Reviewing a nanobody against a DUF473 protein

An arginine in a loop just past the end of a strand was the landmark of this site on the DUF473 domain-containing protein from Methanosarcinaceae. It offered a binder a positive charge and backbone hydrogen bonds, with a glutamate and a hydrophobic patch nearby. All structures and outcomes described here are computed predictions, plausible but untested by experiment.

Target sequence: MEYIALTGIADSVIEILKKHELRTLEIRNPQNFFGVLGLNAGDSVLLTSTSLQDLTDGTSGLIAKVIQKEISVHSFVSSNDLYIEERETLSARIQLECRHMARVRSVISNEIGKPVRVDARDISCYEAR

Starting nanobody, numbered sequentially along the chain: DVQLVESGGGLVQAGGSLGLSCAASGTDYTDTTMGWYRQAPGKQREMVATSSSGGITDYADSAKGRFTISRDNAKNTVYLQMNSLKPEDTAVYYCNYKAEIDDDLSLWYWGQGTQVTVSS

The nanobody's CDR3 ran along the target strand, with D104, S106 and W108 pairing backbone to backbone with target R28, E26 and T24, respectively. Binder K98 formed a salt bridge with target E26, and binder E100 with the landmark R28. Binder I101, L105 and L107 covered target V13, the leucines also reaching target L25, while Y109 and framework D1 met target R23. Each mutant was built on the working design, the best so far, and compared with it.

The mutant D102S/D104N/S106A lowered computed binding. Backbone pairing survived at 104 and 106, but the hydrogen bonds from D102 and the S106 side chain to target R28 were lost, as was that from D104 to target N29. Stripping polar partners and negative charge from around the arginine probably hurt, though no single mutation could be blamed.

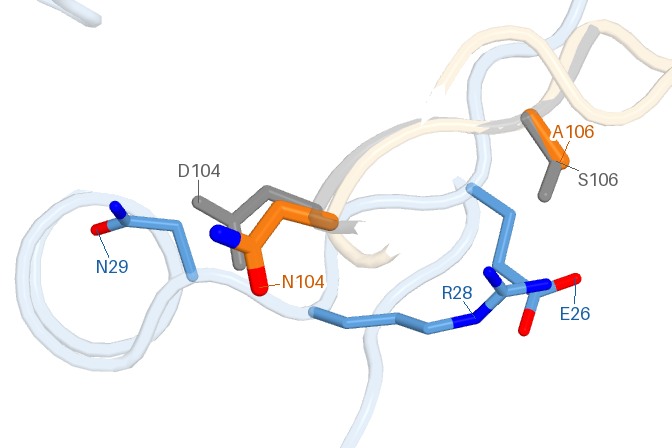
D104N and S106A beside target E26, R28 and N29, with old side chains in gray, new ones in orange and target residues in blue. These views use one predicted model apiece and draw its polar contacts as dashes; the text counts only contacts that most of the models share.

With Y29M in CDR1, computed binding went down. The tyrosine had only grazed target I16, and methionine made no lasting contact. The effect may have been indirect: the CDR3 leucines shifted their packing, K98 lost its salt bridge to target E26, and D104 lost its hydrogen bond to target N29.

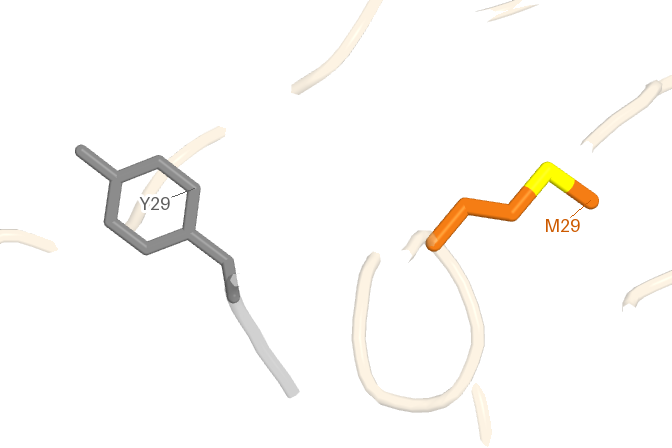
Y29M, with the old binder laid onto the new pose and no target residue near enough to draw.

Computed binding also fell for T57S/D104E/Y109H. Position 57 in CDR2 had no stable contact before or after. Glutamate at 104 preserved the aspartate's interactions with target R28 and N29, and histidine lay against target R23 as tyrosine had. The contacts did not explain the decline.

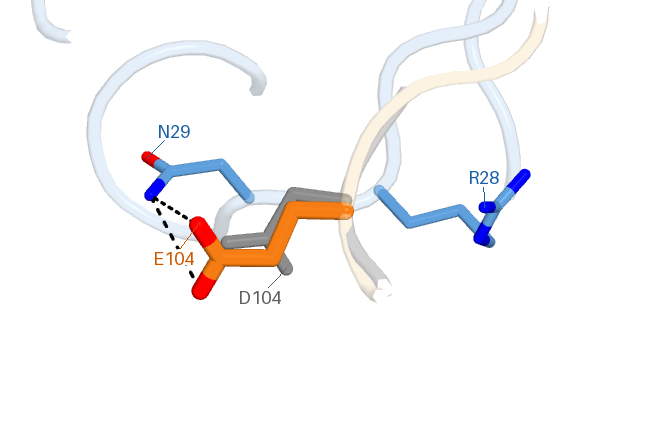
D104E beside target R28 and N29.

K98R/S106N/Y109D took computed binding down. Although arginine kept the charge at 98, it lost the salt bridge to target E26. The side chain at 106 switched its hydrogen bond from target R28 to E26, and binder D102 and D103 let go of R28 too. A new salt bridge between D109 and target R23 apparently could not make up for these losses.

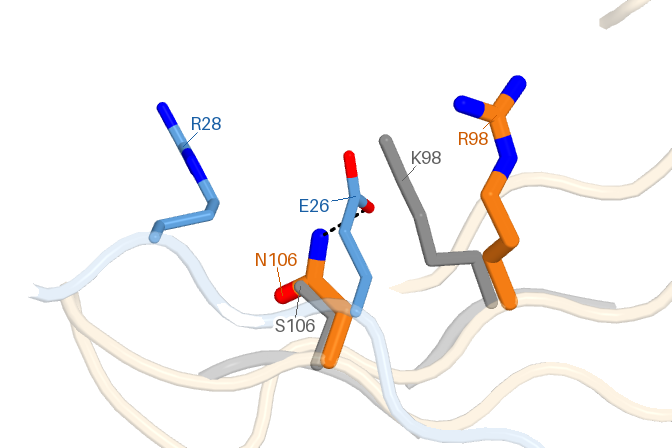
S106N and K98R with target E26 and R28.

For D104Q/S106N/Y109V, computed binding dropped. Q104 added backbone pairing with target N29, and valine still rested on target R23. Once more, N106 turned to target E26, binder D102 and D103 lost their backbone hydrogen bonds to target R28, and the salt bridge from 98 disappeared. The repeated pattern suggested that asparagine at 106 unsettled the loop, but it was never tried alone.

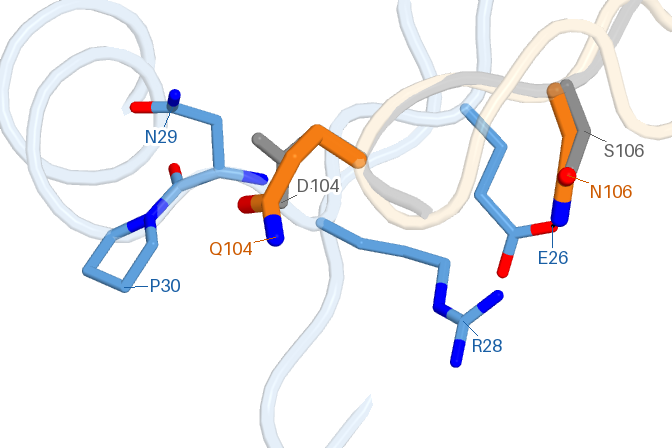
D104Q and S106N with target E26, R28, N29 and P30.

E100Y left computed binding about level. The salt bridge to target R28 gave way to a glancing tyrosine contact, and K98 lost its bridge to target E26, while L105 gained a backbone hydrogen bond to R28. Gains and losses may have balanced, and the mutation was not adopted.

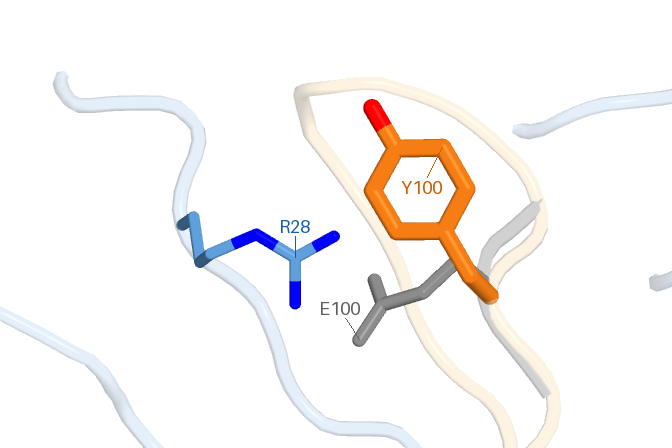
E100Y next to target R28.

Computed binding declined with D58P/D103I/S106D. Position 58 made no steady contact either way, and isoleucine at 103 retained the backbone hydrogen bond to target R28. D106 formed a salt bridge with that arginine, but E100 lost its own, and the new carboxylate sat close to target E26. An acid may be awkward at 106 because it faces both charges at once.

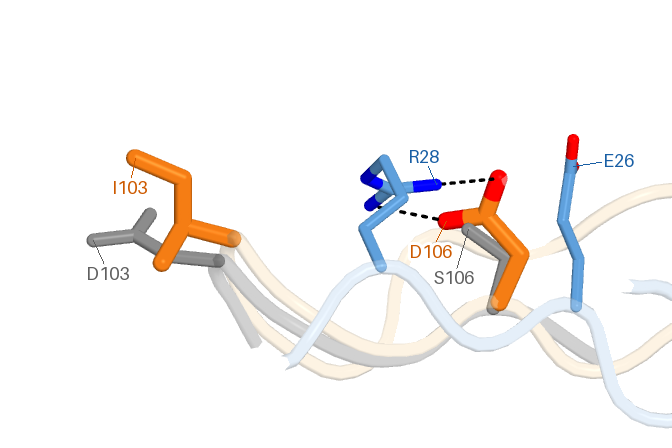
S106D and D103I with target E26 and R28.

E100D/D103Y/D104Y made little difference to computed binding, so the starting sequence remained the working design. The shorter acid at 100 lost the salt bridge and scarcely reached target R28. Both tyrosines kept their positions' backbone hydrogen bonds, and Y104 lay against target R28 and N29. Bonding through the main chain may explain why these positions could accommodate such different side chains.

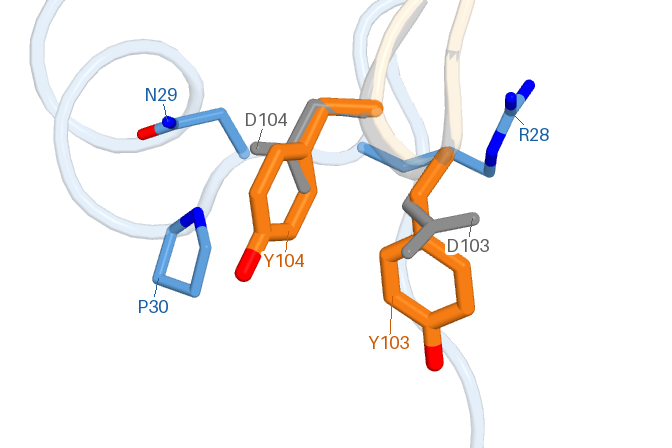
D104Y and D103Y with target R28, N29 and P30.

W108I raised computed binding and became the working design. Isoleucine kept the backbone pairing with target T24 and the packing against target T24, E26 and R93, giving up tryptophan's hydrogen bond to E26. Binder K98 also came closer to the like charges of target R28 and R93, so the contacts showed no obvious gain. A compact, beta-branched residue favors an extended backbone and may simply have suited the strand pairing better.

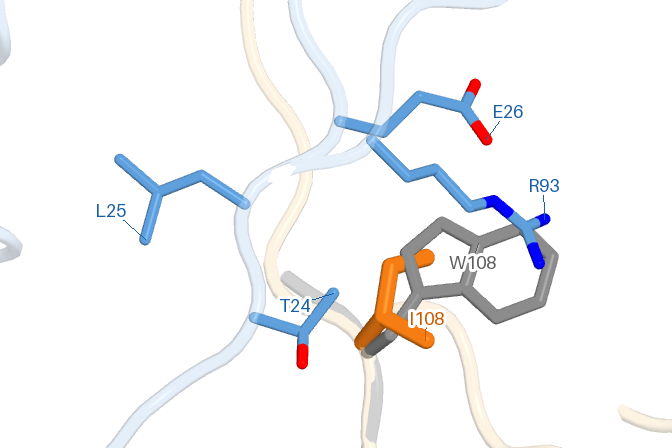
W108I with target T24, L25, E26 and R93.

On that background, D102Y/S106Y/I108T sent computed binding sharply down. The replaced residues had been hydrogen bonded to target R28, E26 and T24, but the mutant could not be placed reliably, leaving its contacts unknown. A bulky ring at 106 or a more polar residue at 108 could have disturbed the pairing, and a contribution from 102 could not be excluded.

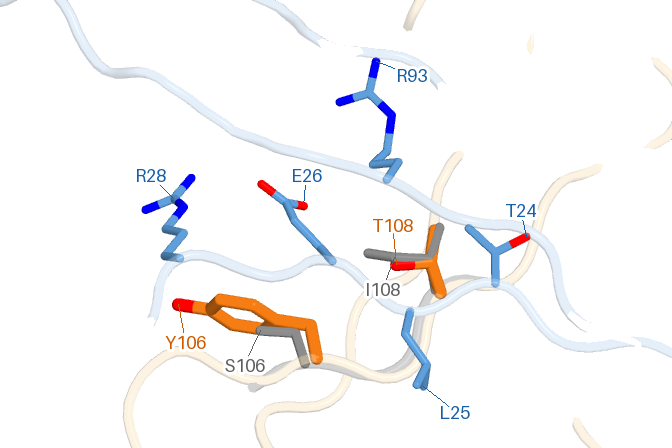
S106Y and I108T with target T24, L25, E26, R28 and R93.

E100A/S106R/I108V reduced computed binding. Valine reproduced the isoleucine's contacts, but alanine removed the salt bridge to target R28, and R106 put a positive charge beside that arginine where serine had offered a hydrogen bond. Binder D102 and D103 also lost their hold on it. Repulsion around target R28 was a plausible cause.

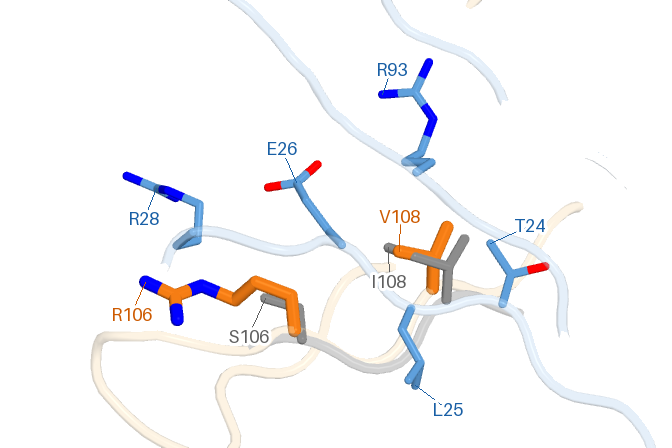
I108V and S106R with target T24, L25, E26, R28 and R93.

Computed binding went up with D31N/G54Y/E100Y, and all three mutations joined W108I in the working design. Positions 31 and 54 had no persistent target contact before or after. Y100 replaced the salt bridge with packing against target R28, a reasonable exchange because aromatic rings interact well with arginine's flat, charged end. However, E100Y alone had been neutral in the starting design, so the gain could not be assigned to it.

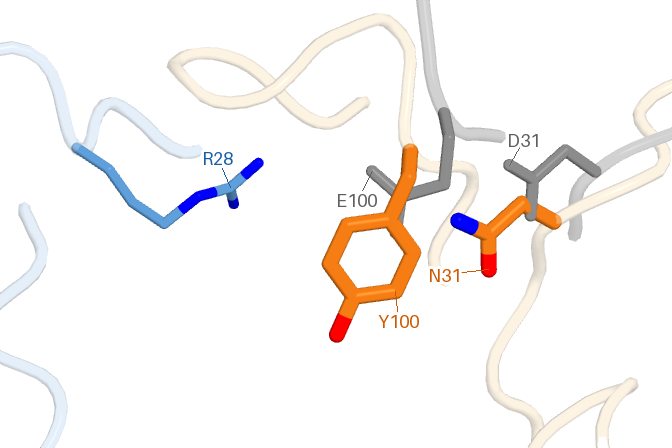
E100Y and D31N, with target R28.

T32N/S53T/I56S brought computed binding down. None of these CDR1 and CDR2 positions engaged the target steadily in either form, so the contacts offered no explanation.

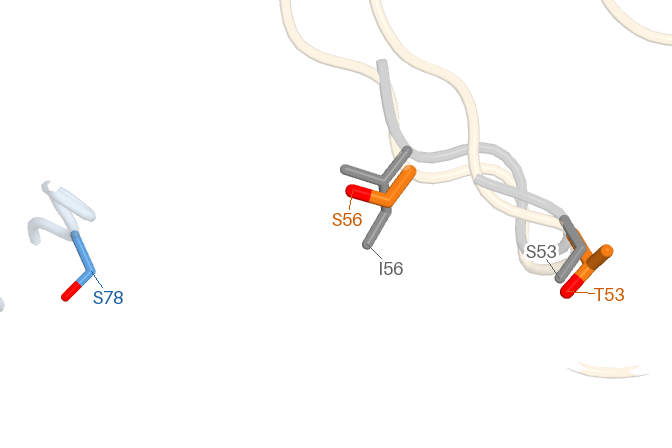
I56S and S53T, with target S78.

With K98S, computed binding fell. Lysine had formed a salt bridge with target E26, whereas the short serine only brushed it, and L107 lost its packing against target L25. The lysine therefore seemed worth keeping despite its proximity to the positive target residues R28 and R93.

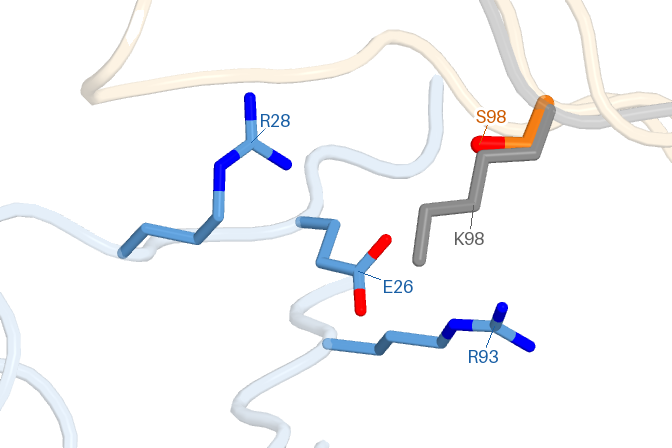
K98S with target E26, R28 and R93.

D58V/L105K/Y109Q produced a large drop in computed binding, and no dependable bound arrangement emerged. L105 had covered target V13 and L25, Y109 had leaned on target R23, and D58 had lacked a stable contact. Putting a charged lysine on the hydrophobic patch was the likeliest cause, although no mutant isolated it.

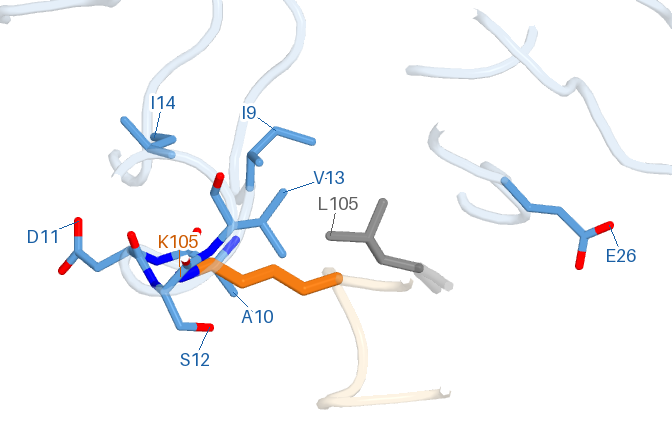
L105K, with the mutant laid onto the earlier design's pose, beside target I9 through I14 and E26.

The best design overall carried D31N/G54Y/E100Y/W108I. Its computed binding was far above that of the start, and its interface was predicted with confidence.

Final nanobody: DVQLVESGGGLVQAGGSLGLSCAASGTDYTNTTMGWYRQAPGKQREMVATSSSYGITDYADSAKGRFTISRDNAKNTVYLQMNSLKPEDTAVYYCNYKAYIDDDLSLIYWGQGTQVTVSS

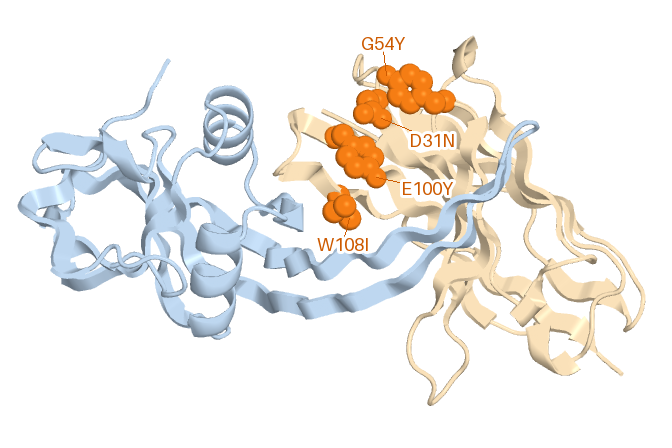
The whole final complex, with the target in pale blue, the binder in pale orange and side chains that differ from the start as orange spheres.

The predictions favored a CDR3 whose backbone paired with target T24, E26 and R28 through binder positions 108, 106 and 104. Isoleucine was preferred to tryptophan at 108, and lysine at 98 supplied the salt bridge to target E26. Small, neutral, hydrogen-bonding serine appeared to suit 106: every mutant that replaced it lost computed binding, though each carried other mutations. Target R28 was held by backbone hydrogen bonds from binder 102 through 105, with either tyrosine or glutamate workable at 100. Hydrophobic side chains at binder 101, 105 and 107 covered the patch around target V13 and L25, while binder D1 and Y109 engaged target R23.

The predictions argued against shortening binder K98 to serine and, less certainly, against bulk or charge at 106, a charge at 105, and changes that loosened the backbone's hold on target R28. Mutants confined to CDR1 and CDR2 also lowered computed binding, so positions with little target contact could not be assumed free to vary.